# Side-chain edits in a minibinder for ribose 1,5-bisphosphate phosphokinase

The starting design is a helical minibinder of 65 residues with no reliably modelled position on its target, ribose 1,5-bisphosphate phosphokinase from Aestuariispira (the sequence used may be a single domain). All structures and outcomes here are computed by a structural model and remain unverified by measurement.

Target: MTQQQEGTLVLVVGPSGSGKDSLIRAVRERLAGDSRFHFAKRVITRAEHDGIEDHIHTTMDGFQLSEEGNAFLLHWHAHGHAYGIPGHIRHVLEMGQHVIVNVSRGVIEQAMAQYGHVRVIAVQASLETAFKRLKERGRESEEEIAQRLKRYDFPIPAIANVFQVDNDGSFDDAVTCFTEFLFELA

Starting design: MEKEEIKEILKEAKRYRKQIEFAVKEYKKNGAEFWFEVLIAIAKKYPGARKEVIELLKELEKENQ

Backbone model:
């Protein structure tokens, strides 16, 4: 009872078009029922759902109040929206479960300052693959997609222990790679 | 000075009551544990909300039994 090892907080990062959310969902499904792993839901002020991520919605006012009351383990702002990881995730980690969560790479230093067992999974895809995936969504012109991809910035703090998952080729291989990494934590 | 203090208390109450109503509505809609955390956070942040939040938490727990 008194000598439980704490779980690892696994931060999954990657640019738009990398397939990060689809990959997390597939890994979650493969690991369904495995009590070693907890896939955290994010709290997001964006109301629209793409059908891939299961998140908790709130308004910007609700988010700000929650932030002021320290209801988040981690929180950040991006693209006119706010994102948070619920504070109870600290308890999940303390009970020894590994937590997997989708975050902005800008949050990595915040997480490492607050918690001692942090690992980073960087989901990678070539610009060609990212372009193809964004085009298949059908909401943007090819020129708009190209402009978005020119502004991609992938710096990850040098102190982070990063595991790279290649999502350019076989999706099943990427899911297996991700899953095998998680089994090595256990 | 006292008049300004009263204005701030009322403004604060208007803000947190709105957020309490939102959190209760969301909890009844989807059952997400996060909304209990939000109610607890409001009670910790705003002493004026504490009694109301405690009563709400008790009521929500009974409805889940």
């Amino acid at each position: 009872m008194t000598q439980q090892q704490e779980g690892t907080l696994v931060l999954v990062v990657g640019p738009s078009g990398s397939g990060k959310d689809s990959l997390i969902r597939a890994v979650r499904e493969r690991l369904a029922g495995d009590s070693r792993f907890h896939f955290a839901k994010r709290v997001i002020t964006r109301a629209e759902h793409d059908g891939i991520e299961d998140h908790i919605h709130t308004t910007m006012d609700g988010f700000q109040l929650s932030e002021e009351g320290n209801a988040f383990l981690l929180h950040w702002h991006a693209h006119g929206h706010a994102y948070g990881i619920p504070g109870h995730i600290r308890h999940v980690l303390e009970m020894g479960q590994h937590v997997i969560v989708n975050v902005s790479r800008g949050v990595i230093e915040q997480a490492m300052a607050q918690y001692g067992h942090v690992r980073v999974i960087a989901v990678q895809a070539s610009l060609e693959t990212a372009f193809k995936r964004l085009k298949e969504r059908g909401r943007e012109s090819e020129e708009e997609i190209a402009q978005r991809l020119k502004r991609y910035d992938f710096p990850i703090p040098a102190i982070a222990n990063v595991f790279q998952v290649d999502n350019d080729g076989s999706f099943d291989d990427a899911v297996t790679c991700f899953t095998e990494f998680l089994f090595e934590l256990a | 000075m006292e008049k300004e203090e009263i204005k701030e208390i009322l403004k604060e109450a208007k803000r947190y009551r709105k957020q309490i109503e939102f959190a209760v509505k969301e909890y009844k809609k989807n059952g997400a544990e996060f909304w209990f955390e939000v109610l607890i956070a409001i009670a910790k942040k705003y002493p004026g909300a504490r009694k109301e939040v405690i009563e709400l938490l008790k009521e929500l727990e009974k409805e889940n039994q």

Each step edits the working design, meaning the best binder so far, and is compared with it.

Step 1. The edit p.Gln19Ile replaces a polar residue in the binder's first helix with a branched hydrophobic one. Without a settled pose, Gln19 has no assignable contacts. Predicted affinity is essentially unchanged. The variant's position is also uncertain, and the starting design is kept.

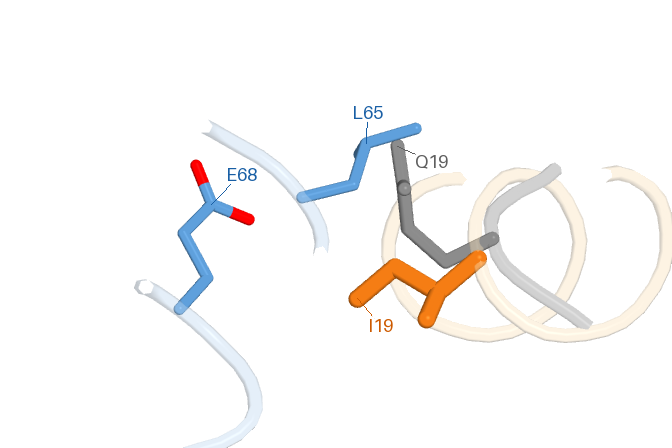
The edit p.Gln19Ile near target Leu65 and Glu68, with the designs superimposed, the old side chain gray, the new one orange and target residues blue. Each close-up shows one of several predicted models, with close polar atoms joined by dashes; the text counts only contacts that most of the models share.

Step 2. In the second helix, p.Phe34Tyr adds a hydroxyl to an aromatic ring that has no established partner. The predicted effect is neutral. Docking remains unresolved, and this conservative edit is set aside.

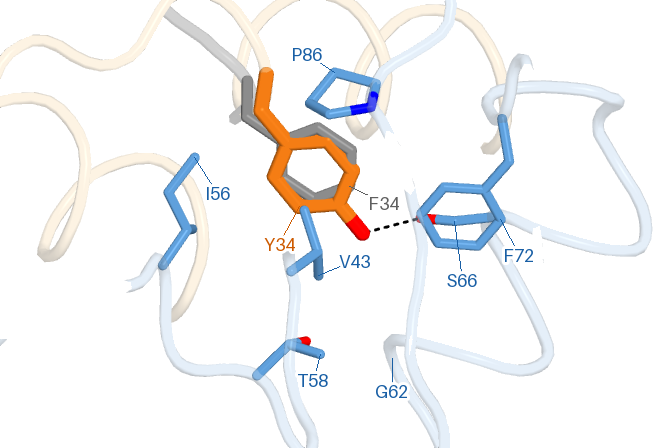
The edit p.Phe34Tyr, with target residues including Val43, Ile56, Phe72 and Pro86.

Step 3. Further along that helix, p.Ala41Thr puts a branched, polar side chain in place of a methyl group whose contacts are unknown. There is no appreciable predicted gain or loss. The binder still lacks a definite site, and Ala41 stays.

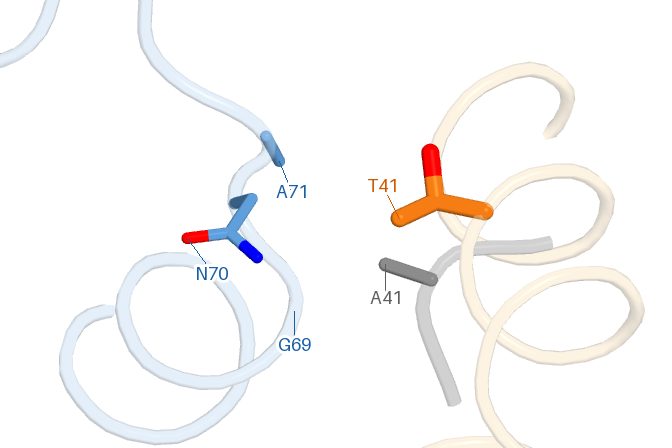
The edit p.Ala41Thr beside target Gly69, Asn70 and Ala71.

Step 4. Here p.Phe34Arg introduces a positive charge into the second helix, while p.Tyr46Phe removes a hydroxyl in the following loop. Neither original residue has a defined target contact. The variant is expected to be a weaker binder. It has no dependable pose, this comparison cannot separate the edits, and both are discarded.

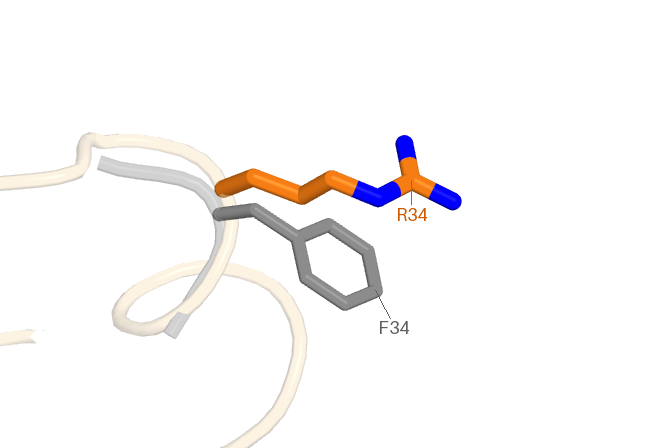
The edit p.Phe34Arg in superimposed designs, with no target residue near enough to draw.

Step 5. The edit p.Phe34Arg is made alone, again on the unplaced starting design. Predicted affinity decreases. No contacts can be assigned, but arginine is enough to produce a loss without the edit at position 46, perhaps because position 34 suits an uncharged, largely nonpolar side chain. Phe34 is retained.

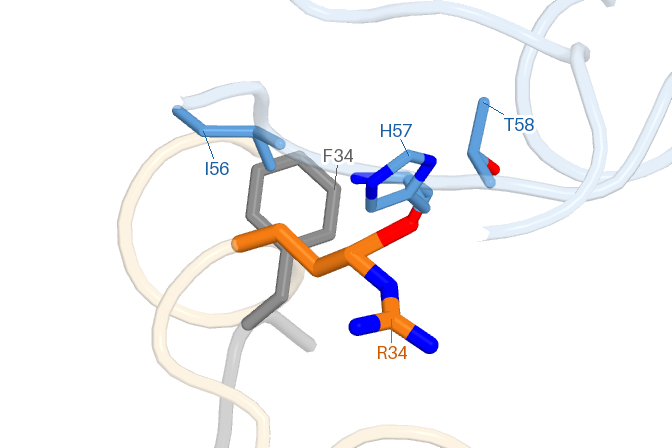
The edit p.Phe34Arg in superimposed designs, near target Ile56, His57 and Thr58.

Step 6. With p.Gln19Glu, the first-helix amide, still without a known partner, becomes an acid of similar shape. Binding is predicted to stay about the same. The charge does not settle the pose and is not adopted.

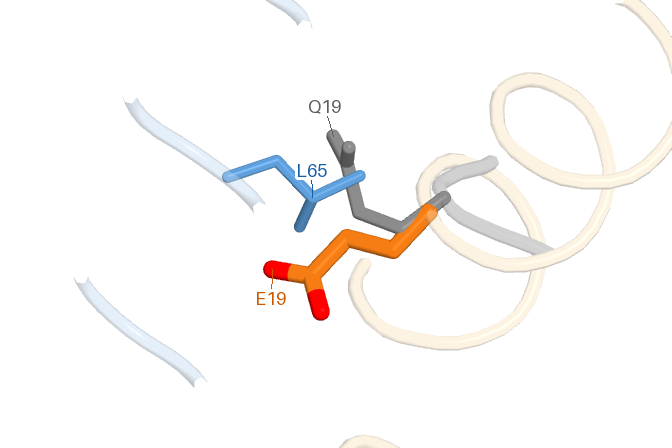
The edit p.Gln19Glu in superimposed designs, near target Leu65.

Step 7. The edit p.Phe22Lys exchanges a first-helix ring, whose contacts are undefined, for a flexible, charged chain. The predicted effect is negative. Lost hydrophobic surface is a possible cause, although the variant has no reliable pose in which to check this. Phe22 stays.

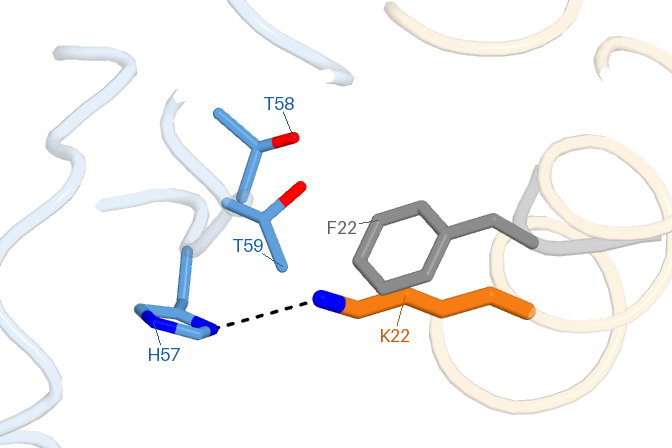
The edit p.Phe22Lys in superimposed designs, near target His57, Thr58 and Thr59.

Step 8. An imidazole ring replaces the unpartnered amide in p.Gln19His. Predicted affinity holds roughly level. The pose remains uncertain, so neither hydrophobic, acidic nor aromatic chemistry at position 19 has anchored the binder. The starting design remains the working design.

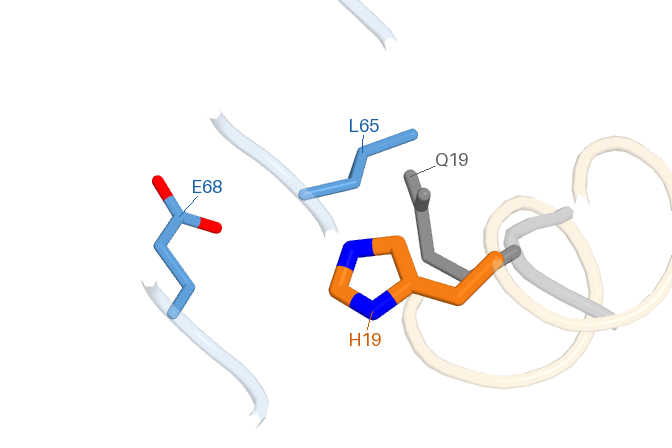
The edit p.Gln19His in superimposed designs, near target Leu65 and Glu68.

Step 9. In the loop leading into the second helix, p.Ala32Glu replaces a small residue with no assigned contacts by a longer, acidic one. The result is a predicted gain. The binder now adopts a well-defined pose, in which Glu32 forms a salt bridge with target Lys41 and rests against target Ile56. Alanine offers neither the reach nor the charge, so this pairing probably helps fix the orientation. Glu32 enters the working design.

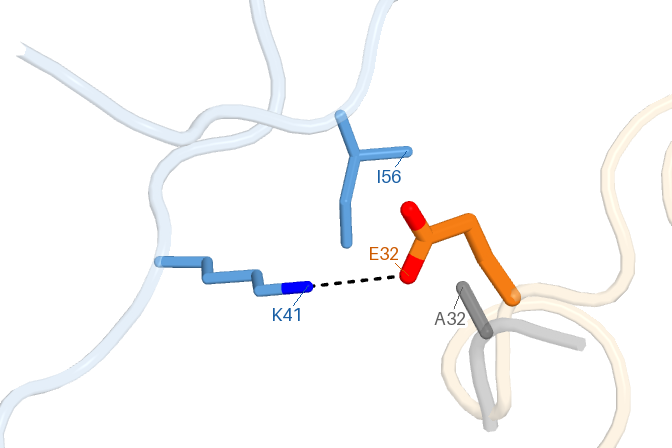
The edit p.Ala32Glu with target Lys41 and Ile56.

Step 10. The edits p.Glu26Ile and p.Phe34Met are made together. Glu26, in the first helix, only grazes target His57 and Thr58, whereas Phe34 lies against target Val43, Ile56, Ala71, Phe72 and Pro86. Predicted affinity decreases sharply. The binder loses its defined position. Flexible methionine may fill that hydrophobic patch less well than a rigid ring, but the edit at position 26 could equally contribute. Neither is kept.

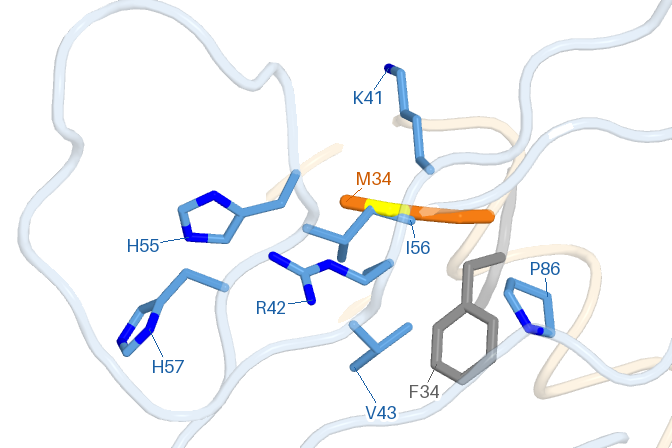
The edit p.Phe34Met in superimposed designs, with target residues including Val43, Ile56 and Pro86.

Step 11. The edit p.Trp35Asn substitutes a small amide for the second-helix indole that leans on target Thr58. A weaker binder is expected. Asn35 holds no consistent contact, and the pose shifts. Binder Gln19 gains hydrogen bonds to target Thr59 and the Gly62 backbone and touches target Asp61. Meanwhile, binder Phe22 leaves target Gly62, binder Phe34 leaves target Ala71, and binder Lys45 loses its hydrogen bond to the target's Glu68 backbone. The indole's bulk seems to support the original seating, and Trp35 is retained.

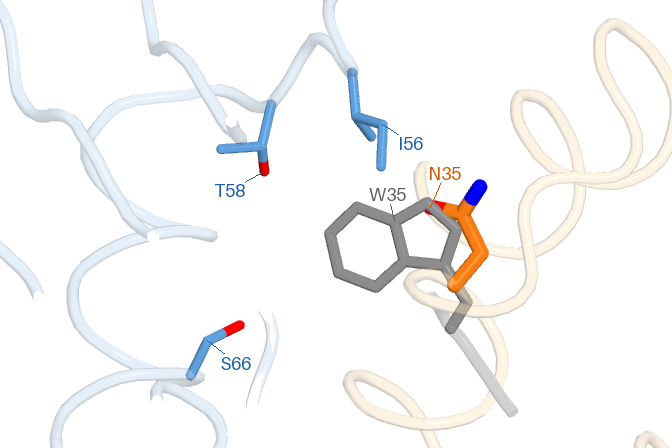
The edit p.Trp35Asn with target Ile56, Thr58 and Ser66.

Step 12. In the second helix, p.Glu37Tyr replaces an acid that sits against target His88 with an aromatic residue. The predicted effect is strongly positive. Tyr37 meets the same histidine, and binder Gln19 gains contact with target Glu68. A broad ring probably covers the imidazole better than glutamate does, and costs less to remove from water. The working design now carries Glu32 and Tyr37.

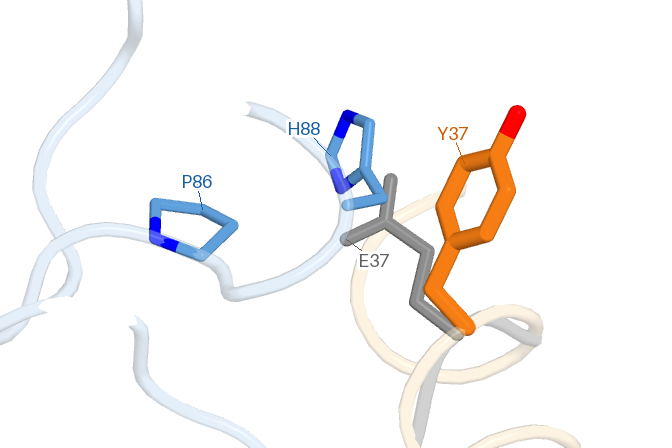
The edit p.Glu37Tyr with target Pro86 and His88.

Step 13. The edit p.Ala41Gln lengthens a binder residue that only brushes the target's Gly69, Asn70 and Ala71 loop. Predicted affinity decreases. Gln41 hydrogen-bonds to the target's Asn70 backbone, binder Phe34 reaches target Ser66, and binder Tyr37 reaches target Ala71 and Gly87. However, binder Gln19 parts from target Glu68, and binder Lys45 from target Gly69 and Asn70. The long side chain may disturb the fit by more than its hydrogen bond repays. Ala41 stays.

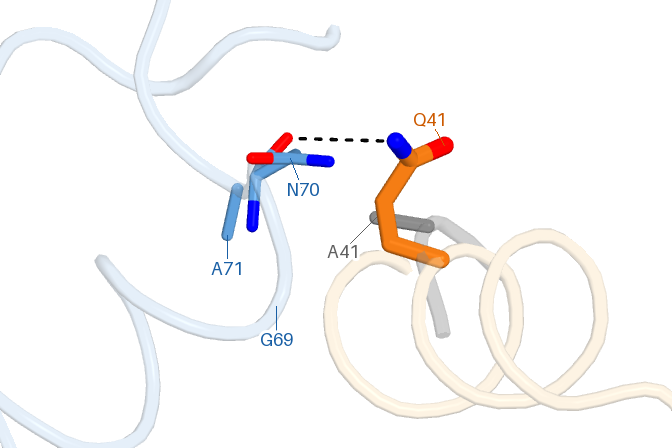
The edit p.Ala41Gln with target Gly69, Asn70 and Ala71.

Step 14. With p.Phe34Ile, a smaller, branched hydrophobic residue replaces the ring lying on target Val43, Ile56, Ala71, Phe72 and Pro86. The predicted loss is large. The pose becomes uncertain. With the neighboring binder residues as they are, isoleucine probably leaves too much of the patch uncovered. Phe34 remains in the working design.

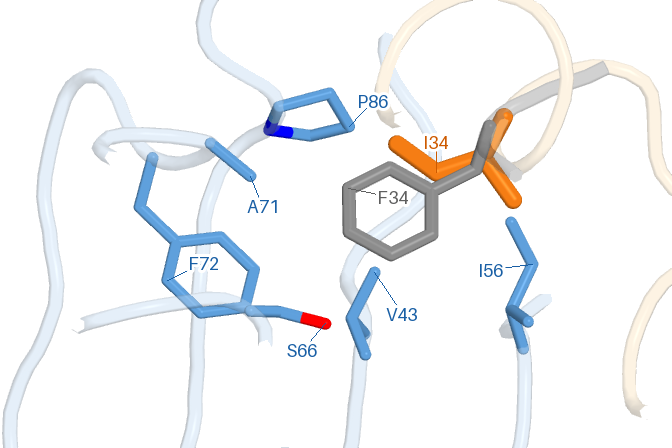
The edit p.Phe34Ile with target Val43, Ile56, Ser66, Ala71, Phe72 and Pro86.

Step 15. This step pairs p.Lys18Gln with p.Tyr37Leu. Lys18, in the first helix, has only a glancing contact with target Leu65, while Tyr37 rests on target His88. The variant is expected to be a much weaker binder. Gln18 finds no lasting partner, and Leu37 merely skims target Ala71, Gly87 and His88. Binder Gln19 also loses target Glu68, and binder Lys45 loses target Gly69 and Asn70. Removal of the ring is a plausible cause in view of step 12, but the edits are not separated. Both are dropped.

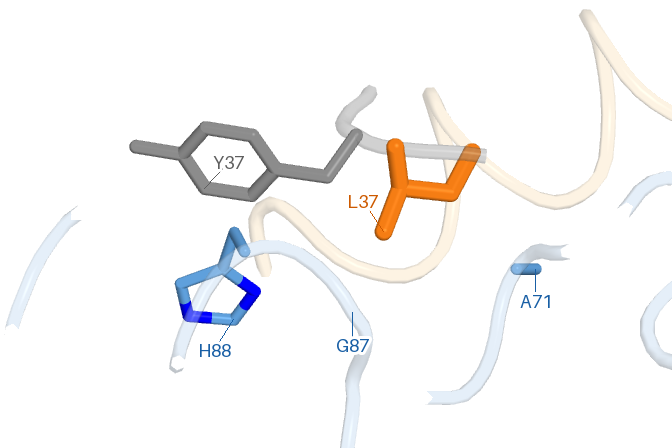
The edit p.Tyr37Leu with target Ala71, Gly87 and His88.

Step 16. The edit p.Arg15Thr shortens and neutralizes a first-helix residue that has no persistent target contact. The predicted effect is strongly negative. Thr15 makes no such contact either, and the only addition is binder Ala41 against target Ala71, so the contacts do not explain the result. Threonine's low helix propensity or the lost charge might be involved. Arg15 is kept.

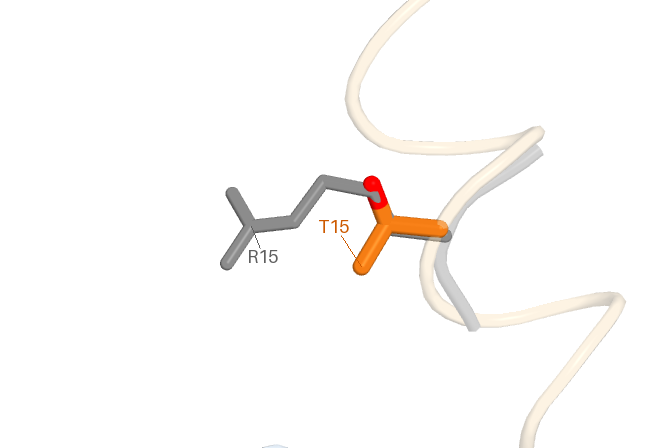
The edit p.Arg15Thr, with no target residue near enough to draw.

Step 17. The edit p.Phe34Asp puts a short acid in place of the ring covering target Val43, Ile56, Ala71, Phe72 and Pro86. Predicted affinity decreases steeply. No reliable pose remains. Aspartate supplies little nonpolar surface and would bury a charge among hydrophobic residues, in keeping with the earlier result for arginine. The working design is unchanged.

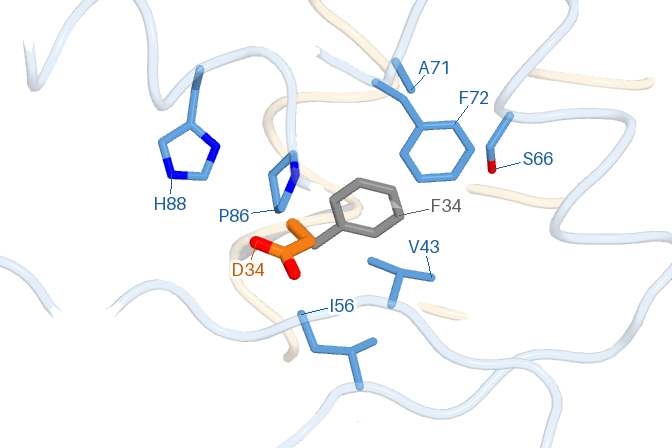
The edit p.Phe34Asp in superimposed designs, with target residues including Val43, Ile56, Phe72 and Pro86.

Step 18. The edit p.Phe34Ile is combined with p.Val38Leu, one helical turn away. Beforehand, Phe34 covers the same hydrophobic patch, and Val38 scarcely reaches target Ser66 and Ala71. The pair is expected to give a stronger binder. Ile34 contacts target Val43, Phe72 and Pro86, while Leu38 settles against target Ser66, Gly69 and Ala71. Binder Glu33 gains target His88, binder Tyr37 gains target Ala71, and binder Trp35 moves from target Thr58 to Ile56. Binder Lys45 gives up its packing with target Gly69 and Asn70. Comparison with step 14 shows that Leu38 turns the predicted loss with Ile34 into a gain, probably because the longer residue makes up for the smaller one. Leu38 is not tested beside Phe34, so the benefit of Ile34 itself is unknown. Both edits are kept.

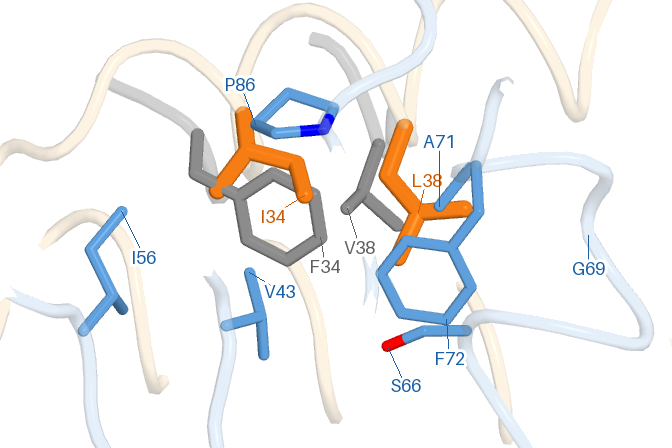
The edits p.Phe34Ile and p.Val38Leu with target Val43, Ile56, Ser66, Gly69, Ala71, Phe72 and Pro86.

The best design overall is that of step 18, carrying p.Ala32Glu, p.Phe34Ile, p.Glu37Tyr and p.Val38Leu. It has a confidently modelled interface and is expected to be a much stronger binder than the starting design.

Final design: MEKEEIKEILKEAKRYRKQIEFAVKEYKKNGEEIWFYLLIAIAKKYPGARKEVIELLKELEKENQ

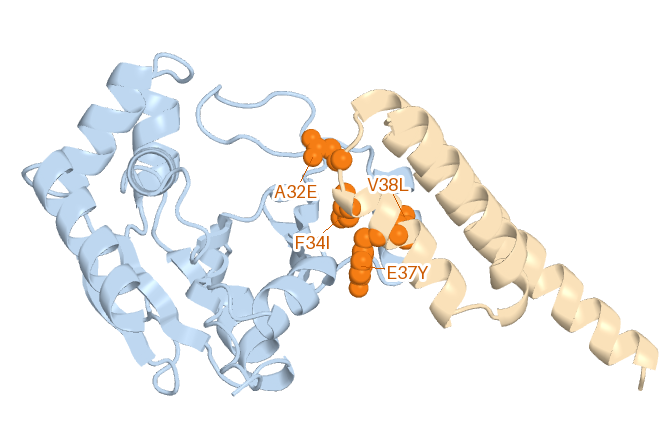
The whole final complex, with the target pale blue, the binder pale orange and side chains that differ from the start as orange spheres.

For this target, the predictions favor a binder whose second helix covers the hydrophobic patch around target Val43, Phe72 and Pro86. Binder positions 34 and 38 are best chosen together: phenylalanine with valine is serviceable, and isoleucine with leucine is predicted to be better. Around this center, the model prefers an acid at binder position 32 for target Lys41, an aromatic ring at 37 for target His88, a bulky residue at 35 near target Ile56, and a small one at 41 beside target Asn70. Further support comes from binder Gln19 on target Leu65 and Glu68, binder Phe22 on target Gly62 and Leu65, binder Glu33 on target His88, and a hydrogen bond from binder Lys45 to the target's Glu68 backbone.

The predictions argue against charge at binder positions 22 and 34, isoleucine at 34 without a larger neighbor at 38, a small polar residue at 35, and glutamine at 41 despite its added hydrogen bond. They also favor keeping binder Arg15 over threonine, even though neither holds a contact with the target.